Engineer: Which surface of the target, an EthD domain-containing protein from Nocardia, does this antibody Fv cover?

The target sequence is MHLIVFSSPRAGMDEEYNTWYTEVHIPDMLEIPGVKSCTRLRAQPVGGQPPEFAYQADYDIDGDAGAVLKEIKDRSTDGRIRLSPSIDPAAMKVTVWESL

The starting Fv is VH: EVQLVQSGAEVKKPGASVKVSCKASGYTFTSYEIHWVRQAPGQGLEWIGGINPLSGVTVYRRKFQGRVTMTADTSTSTVYMELSSLRSEDTAVYYCARREFWGYFDVWGQGTLVTVSS VL: DVQVTQSPSSLSASVGDRVTITCRSSQSVNSYQGINLLSWYLHKPGKAPQLLIYEASKRASGVPDRFSGSGSGTDFTLTISSLQPEDFATYYCMQAFQRRGTFGQGTKVEIK

Structure prediction before any mutation:
């Protein structure tokens, strides 16, 4: 299973966002049972068309994606997942993918 | 004082293009997205799209995809919206608006009337 | 695409009345961090729209206390506790989920 998160940070805060994501956010996410690894990607334009989201995080999930999503919510609420002021809550799209 | 000042009214024929400018002042231009909203006569507000002025990353409402292009010039703190293949139903007041990071529009331009008539 | 429906489309009221406008989205507009991505705007002819409420319930700077917002997920309400002469206008809600905006069709508030 893959949890794929598309996101754009607040305008002008890419450096802070990417530093937080790598050094703080991924470690917190990896503490969730079933979250095995994360690959981060930066979007590139295709045919001169700018992308809709600037970044992608691909989480490799072992087990139930619904349980992982519940843990993300719970841990974000209680502070075990530490959030950054560089996040734009309106500029995120969470998707779940099954390996073929 | 935070301001968005738009270019003046335009009259266009069907099939032409229009380019409306939105000049920002009083804040750090690259720290906020600029979005565009229009209102046709007798109609409600309609979101068109937006741009991150530093990265150039855009998002467009699907019905405008392929007809709208948004660009930004950081040296003049100006965003542009170009709408092509104009039709009479594109007659509207076009607003630019500054987007706060929770997706609401806190500062608006004065509006630009675009009239499309034969 | 998220659809947004306002109710009523129009209403007539007197100064001092309590006015309630509802907004319903076709899916939850709650962010993944639990923030309701819904805002309310006032719009008068010949003027730019004015932000009233953000995050469903927070008043924008300079907006009088008589304006309040509530709701979560899919169902939201704007309330004007005591209508003033300057409050007759068209009111719009807007959802902002996933960088995309959708306005409701508007509610015209007319003074009797």
């Amino acid at each position: 299973m893959h949890l794929i998160v598309f996101s754009s940070p607040r305008a002008g805060m890419d450096e802070e966002y990417n530093t937080w994501y790598t050094e703080v956010h991924i470690p917190d996410m990896l503490e969730i049972p079933g979250v095995k690894s994360c690959t981060r990607l930066r979007a590139q334009p295709v045919g001169g068309q700018p992308p809709e989201f600037a970044y992608q995080a691909d989480y490799d999930i072992d087990g139930d994606a619904g349980a992982v999503l519940k843990e993300i919510k719970d841990r974000s609420t209680d502070g075990r997942i530490r959030l950054s002021p560089s996040i734009d809550p309106a500029a995120m799209k969470v998707t779940v993918w099954e390996s073929l | 004082e935070v301001q968005l000042v738009q270019s003046g009214a335009e009259v266009k024929k069907p099939g032409a293009s229009v380019k409306v400018s939105c000049k920002a002042s009083g804040y750090t231009f690259t720290s906020y997205e600029i979005h565009w909203v229009r209102q046709a006569p007798g109609q409600g507000l309609e979101w068109i799209g937006g741009i991150n002025p530093l990265s150039g990353v855009t998002v467009y409402r699907r019905k405008f995809q392929g007809r709208v292009t948004m660009t930004a010039d950081t040296s003049t703190s100006t965003v542009y919206m170009e709408l092509s293949s104009l039709r009479s139903e594109d007659t509207a007041v076009y607003y630019c608006a500054r987007r706060e990071f929770w997706g609401y529009f806190d500062v608006w331009g004065q509006g630009t009337l675009v009239t499309v008539s034969s | 695409d998220v659809q947004v429906t306002q109710s009523p489309s129009s209403l007539s009221a007197s100064v001092g009345d309590r006015v309630t406008i509802t907004c319903r989205s076709s899916q939850s507009v709650n962010s993944y961090q639990g923030i309701n991505l819904l805002s309310w705007y006032l719009h008068k002819p010949g003027k730019a729209p004015q932000l009233l409420i953000y995050e469903a319930s927070k008043r924008a700077s300079g907006v009088p206390d008589r304006f309040s917002g509530s709701g979560s997920g899919t169902d939201f309400t704007l309330t004007i506790s005591s209508l003033q002469p300057e409050d007759f206008a068209t009111y719009y809600c807007m959802q902002a989920f996933q960088r995309r905006g959708t306005f409701g069709q508007g509610t015209k508030v007319e003074i009797k």

Analyst: It covers mainly the loop from D88 to A91, the strand after it, and loops around R10 and E52. All structures and outcomes here are predictions, not measurements, and real binding may differ. Numbering is sequential along each chain. Binder residues are marked heavy or light, and the rest are the target's.

Engineer: With the starting Fv as the baseline, what does light S31I + light R100K do?

Analyst: It underperforms badly in silico. Originally, light S31 in CDR-L1 rests against P89, and light R100 in CDR-L3 forms a salt bridge with E52. The variant has no reliable pose, and neither change can be blamed separately.

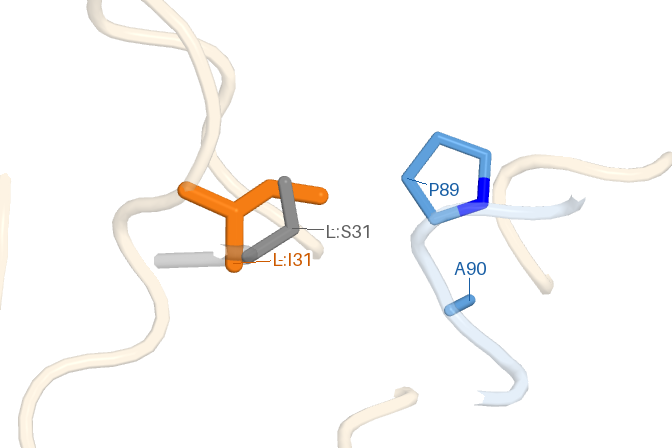
Light S31I beside P89 and A90, with the old side chain gray, the new one orange and target residues blue. Here and below, any dashes link polar atoms that lie close in one sampled model; the description keeps to bonds found in a majority of the models.

Engineer: What about heavy Y32F + light Y32D?

Analyst: That is expected to reduce affinity greatly. Heavy Y32 in CDR-H1 only grazes A11, whereas light Y32 lies against M92, K93 and V94 and hydrogen-bonds to the V94 backbone. A charge on that largely nonpolar patch is the likelier problem, though the variant cannot be placed confidently.

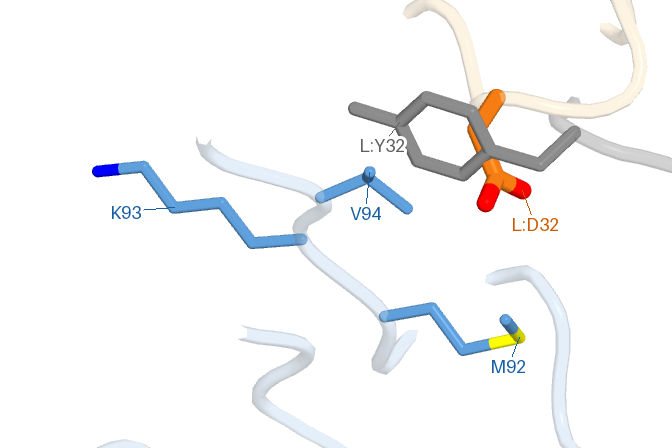
Light Y32D with M92, K93 and V94.

Engineer: And light Q98E, in CDR-L3?

Analyst: It outperforms the start in silico and becomes the baseline. Both residues make a backbone hydrogen bond with A90 and lie against K93. Glutamate may complement the lysine's positive charge, although no salt bridge appears.

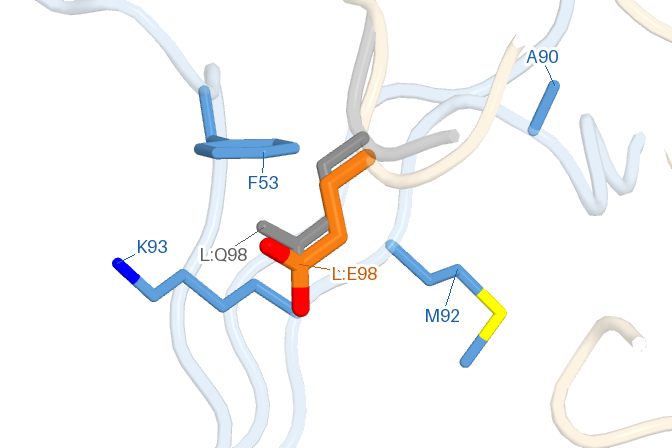
Light Q98E among F53, A90, M92 and K93.

Engineer: How does heavy V59Y + light Y32W fare?

Analyst: It underperforms in silico. Heavy position 59, in CDR-H2, skims E52 either way. Light W32 reaches L69 and K73 and still meets V94, but gives up M92, K93 and the backbone hydrogen bond, possibly a poor trade.

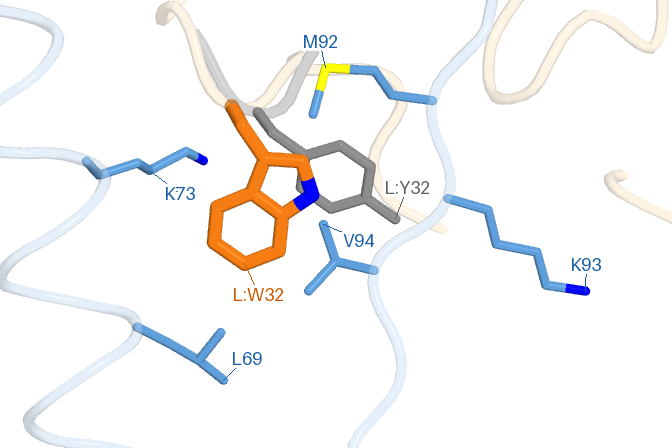
Light Y32W with L69, K73 and M92 through V94.

Engineer: What happens with heavy R99I, in CDR-H3?

Analyst: Predicted affinity falls sharply. The arginine forms a salt bridge with D88 that isoleucine cannot make, and no dependable pose emerges. That suggests the charge pair is an anchor.

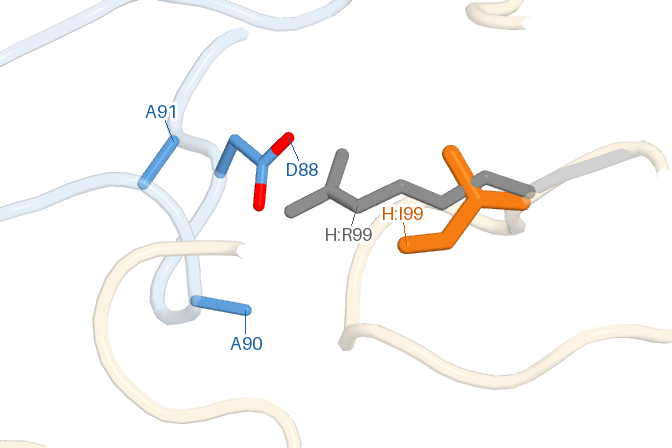
Heavy R99I laid onto the baseline pose, near D88, A90 and A91.

Engineer: How about heavy F101S + light Q33Y?

Analyst: This step outperforms by a wide margin in silico, and both changes carry forward. Light Q33 rests on L83; the tyrosine contacts H25, I72, S76, L83, I87 and M92 and hydrogen-bonds to H25. Heavy S101 keeps the phenylalanine's R10 contact and adds D88. R10 also gains a salt bridge from heavy E100, plus packing and a hydrogen bond from heavy Y32. Filling a mostly hydrophobic pocket and making room around R10 could both contribute.

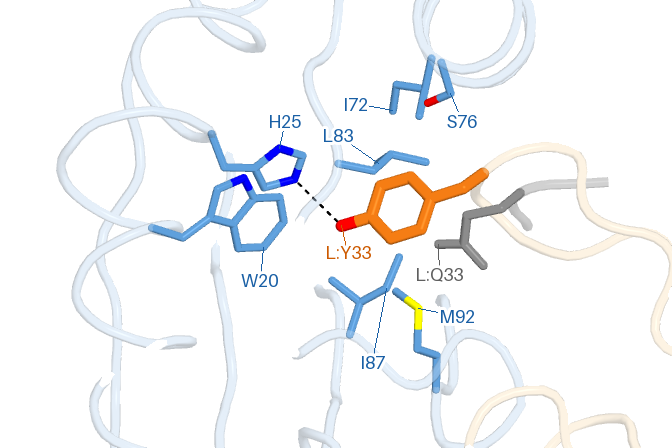
Light Q33Y among H25, I72, S76, L83, I87 and M92.

Engineer: And heavy S101Y + light Y33F, at those same positions?

Analyst: The pair is expected to reduce affinity. Light F33 keeps most of the pocket but loses I72 and, lacking a hydroxyl, the H25 hydrogen bond. Heavy Y101 still meets R10 and D88, but the heavy E100 salt bridge disappears. Either side could account for the decline.

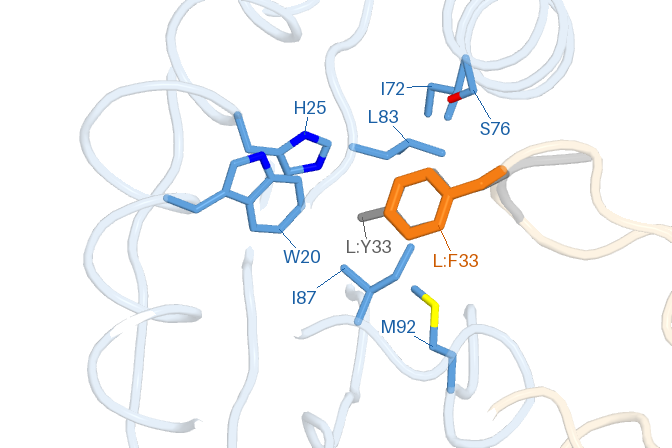
Light Y33F with H25, I72, L83, I87 and M92.

Engineer: What does light L37W do in CDR-L1?

Analyst: It underperforms severely in silico. Tryptophan sits on P89 and A90 as leucine does, but heavy Y32 stops packing against R10, and light N30 loses its hydrogen bond to K73. The added bulk may nudge the wider interface out of alignment.

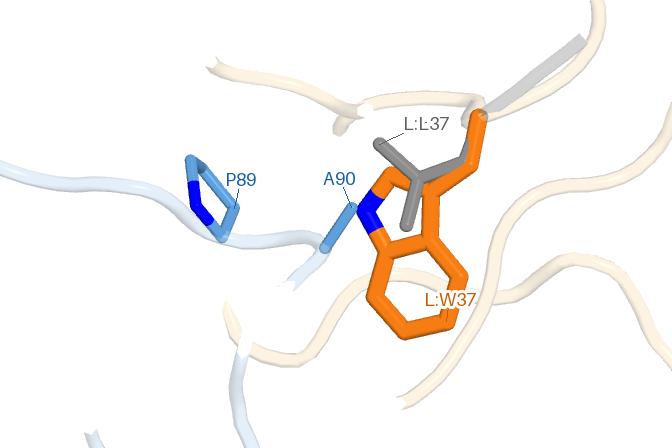
Light L37W against P89 and A90.

Engineer: And light Y32R alone?

Analyst: A large drop in affinity is expected. The baseline tyrosine now contacts V5, L69, I72, M92 and V94. Arginine gains a hydrogen bond to H25 but loses L69, while heavy Y32 loses its hold on R10. These hydrophobic surroundings probably accommodate charge poorly.

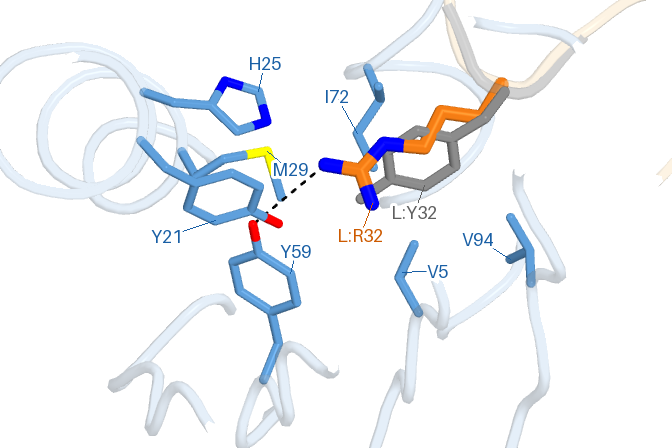
Light Y32R with V5, H25, I72 and V94.

Engineer: What comes of heavy L54Y, in CDR-H2?

Analyst: It performs about level in silico, so the baseline stays. Leucine brushes G12, while tyrosine settles against A11 and G12. Heavy E33 also comes close to D88, and their like charges may offset the added packing.

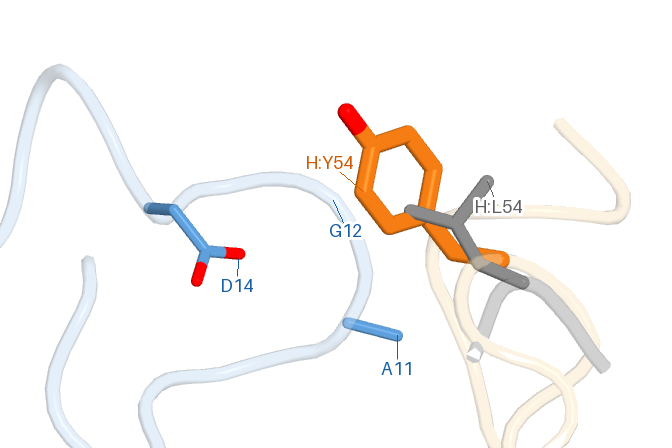
Heavy L54Y near A11, G12 and D14.

Engineer: How does heavy S31I + light E98Y compare?

Analyst: It underperforms the baseline in silico. Heavy S31 grazes R10 and A11, whereas the isoleucine makes a backbone hydrogen bond to R10. Light Y98 keeps A90 and K93 and adds M92, but heavy S101 loses D88. That loss, or removing the negative charge near K93, may outweigh the gains.

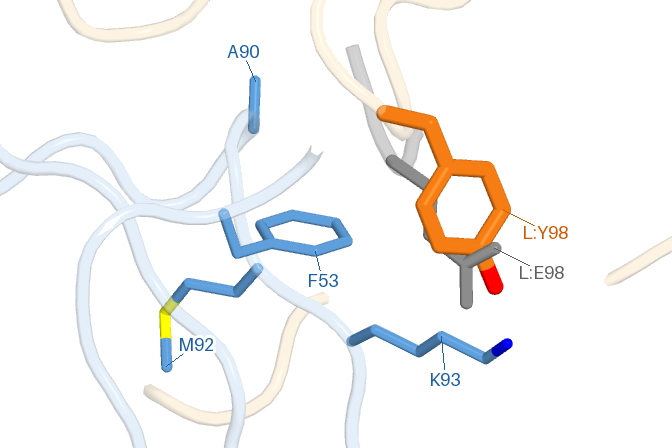
Light E98Y among F53, A90, M92 and K93.

Engineer: And heavy W102S + light N30L?

Analyst: This step is expected to enhance affinity and becomes the baseline. Heavy W102 leans on P89, while serine only skims D88, P89 and A90. Light L30 replaces a hydrogen bond to K73 with packing, and heavy Y32 loses its hydrogen bond and packing with R10. These contacts don't readily explain the gain.

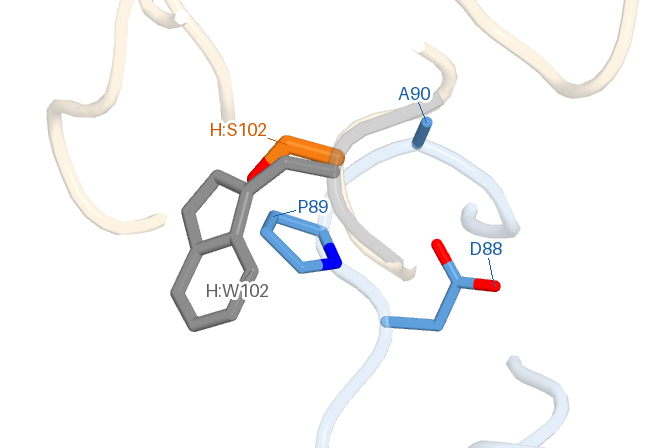
Heavy W102S beside D88, P89 and A90.

Engineer: What about heavy T30I + light L37F?

Analyst: In silico, it underperforms by a long way. Heavy T30 in CDR-H1 grazes A11 and G12, and isoleucine only A11. Light F37 retains P89 and A90, but light R99 comes off F53. Together with light L37W, this suggests aromatic bulk fits poorly here, though this step doesn't isolate it.

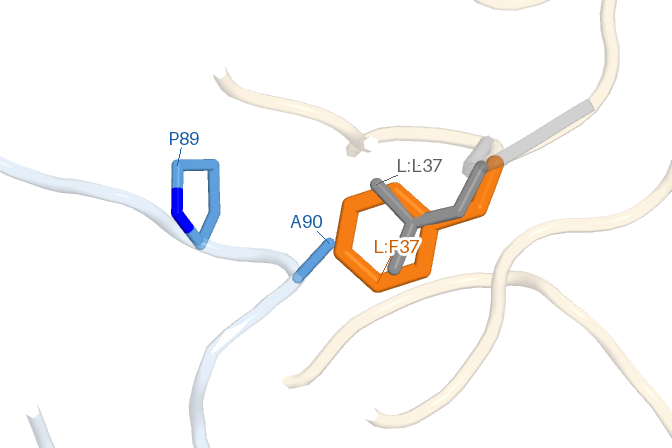
Light L37F against P89 and A90.

Engineer: How does heavy Y32E + light A96G turn out?

Analyst: It is expected to reduce affinity. Heavy E32 turns a faint R10 contact into a salt bridge, and light position 96 in CDR-L3 still brushes A90, but light R99 loses F53. Glycine might loosen that loop, although the two effects can't be separated.

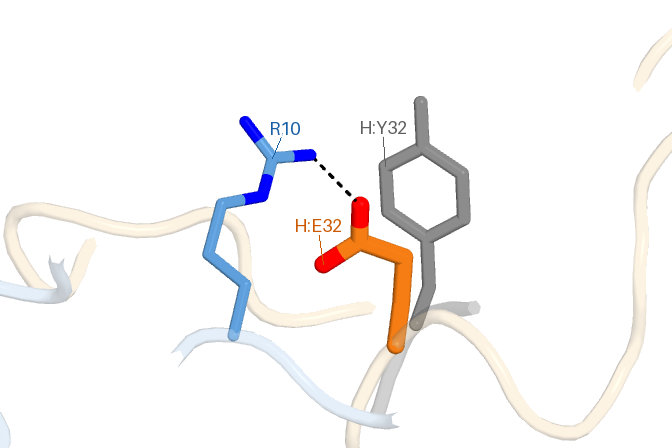
Heavy Y32E beside R10.

Engineer: And heavy T30N + light Y32V?

Analyst: Predicted affinity is about unchanged, and neither is kept. Heavy position 30 stays at the fringe of A11 and G12. Light V32 holds I72, M92 and V94 but loses V5 and L69. Elsewhere, light R99 gains packing against E52 and light L30 leaves K73. A smaller hydrophobic side chain seems tolerable at light position 32.

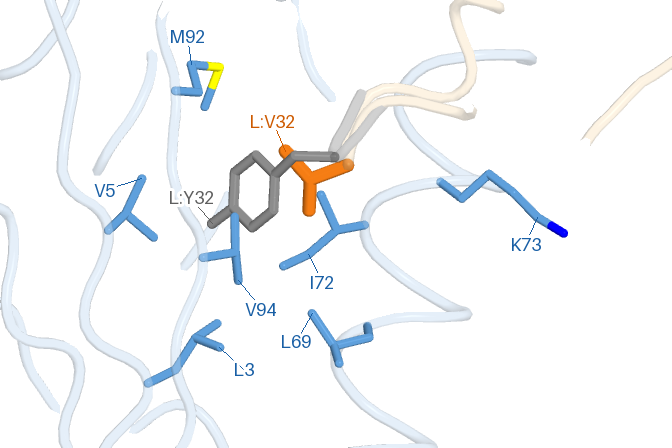
Light Y32V with V5, L69, I72, M92 and V94.

Engineer: What does light R99Q do in CDR-L3?

Analyst: It roughly ties in silico, leaving the baseline in place. Glutamine preserves the hydrogen bonds to the E52 and A90 backbones and the packing against F53 and A91, so the positive charge appears dispensable.

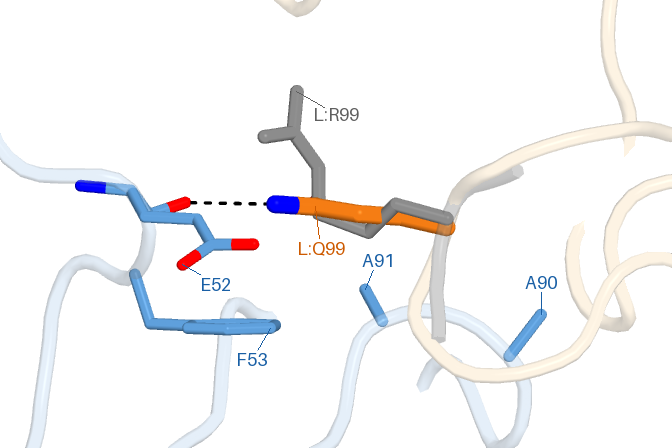
Light R99Q among E52, F53, A90 and A91.

Engineer: And light Y32R + light Y33R?

Analyst: That is expected to reduce affinity drastically. The pose shifts, and both residues leave the tyrosines' largely hydrophobic sites. Light R32 forms a salt bridge with D14, while light R33 hydrogen-bonds to the P51 and E52 backbones. Heavy E100 loses R10, and heavy S101 loses R10 and D88. The original sites probably cannot house two charges.

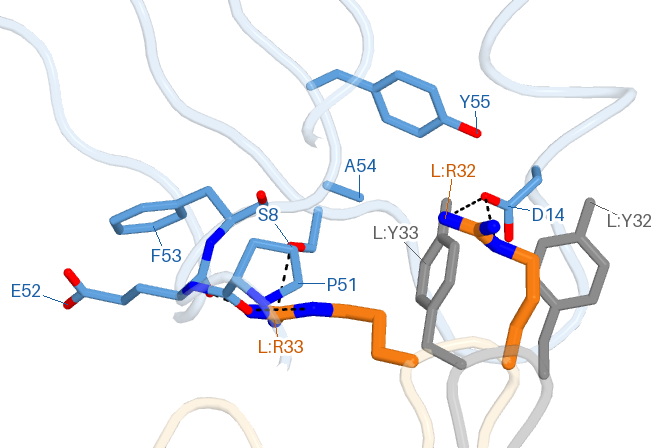
Light Y32R + light Y33R near D14, P51 and E52, with the old binder laid onto the new pose.

Engineer: What about heavy L54Q?

Analyst: It makes little difference in silico and isn't adopted. Glutamine sits more firmly against G12 than leucine does, but as with tyrosine, extra contact at this edge seems to count for little.

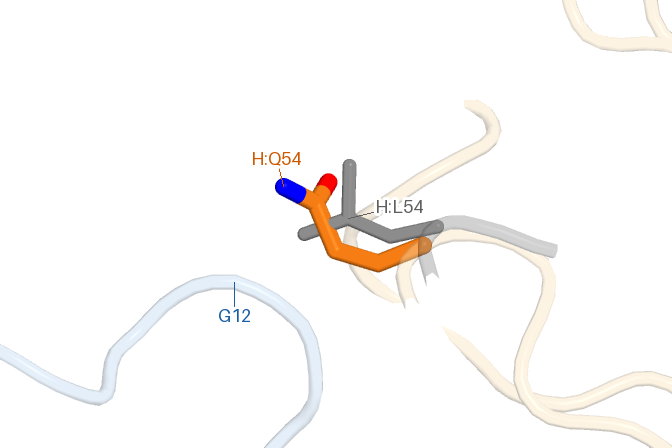
Heavy L54Q beside G12.

Engineer: Which design is best overall?

Analyst: The one carrying heavy F101S + heavy W102S + light N30L + light Q33Y + light Q98E. It far outperforms the start in silico, with a confidently predicted interface.

Its sequence is VH: EVQLVQSGAEVKKPGASVKVSCKASGYTFTSYEIHWVRQAPGQGLEWIGGINPLSGVTVYRRKFQGRVTMTADTSTSTVYMELSSLRSEDTAVYYCARRESSGYFDVWGQGTLVTVSS VL: DVQVTQSPSSLSASVGDRVTITCRSSQSVLSYYGINLLSWYLHKPGKAPQLLIYEASKRASGVPDRFSGSGSGTDFTLTISSLQPEDFATYYCMQAFERRGTFGQGTKVEIK

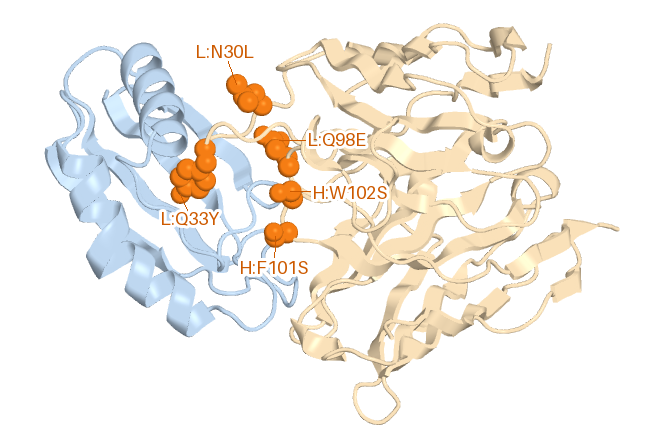
The whole final complex, with the target pale blue, the binder pale orange and side chains that differ from the start as orange spheres.

Engineer: So what does this target want from a binder?

Analyst: The predictions favor uncharged CDR-L1 side chains on its hydrophobic surface: tyrosine at light 33, bonding to H25, tyrosine or perhaps valine at light 32, and leucine at light 37 against P89 and A90. Around these they favor complementary charges, pairing heavy R99 with D88, heavy E100 with R10 and light R100 with E52, with light E98 near K93. Light positions 98 and 99 hold A90 through their backbones. Serines at heavy 101 and 102 and leucine at light 30 are favored too, though each is seen only in a paired change. The predictions argue against charge at light 32, aromatic bulk at light 37, removing the heavy R99 salt bridge and, less certainly, replacing light Y33.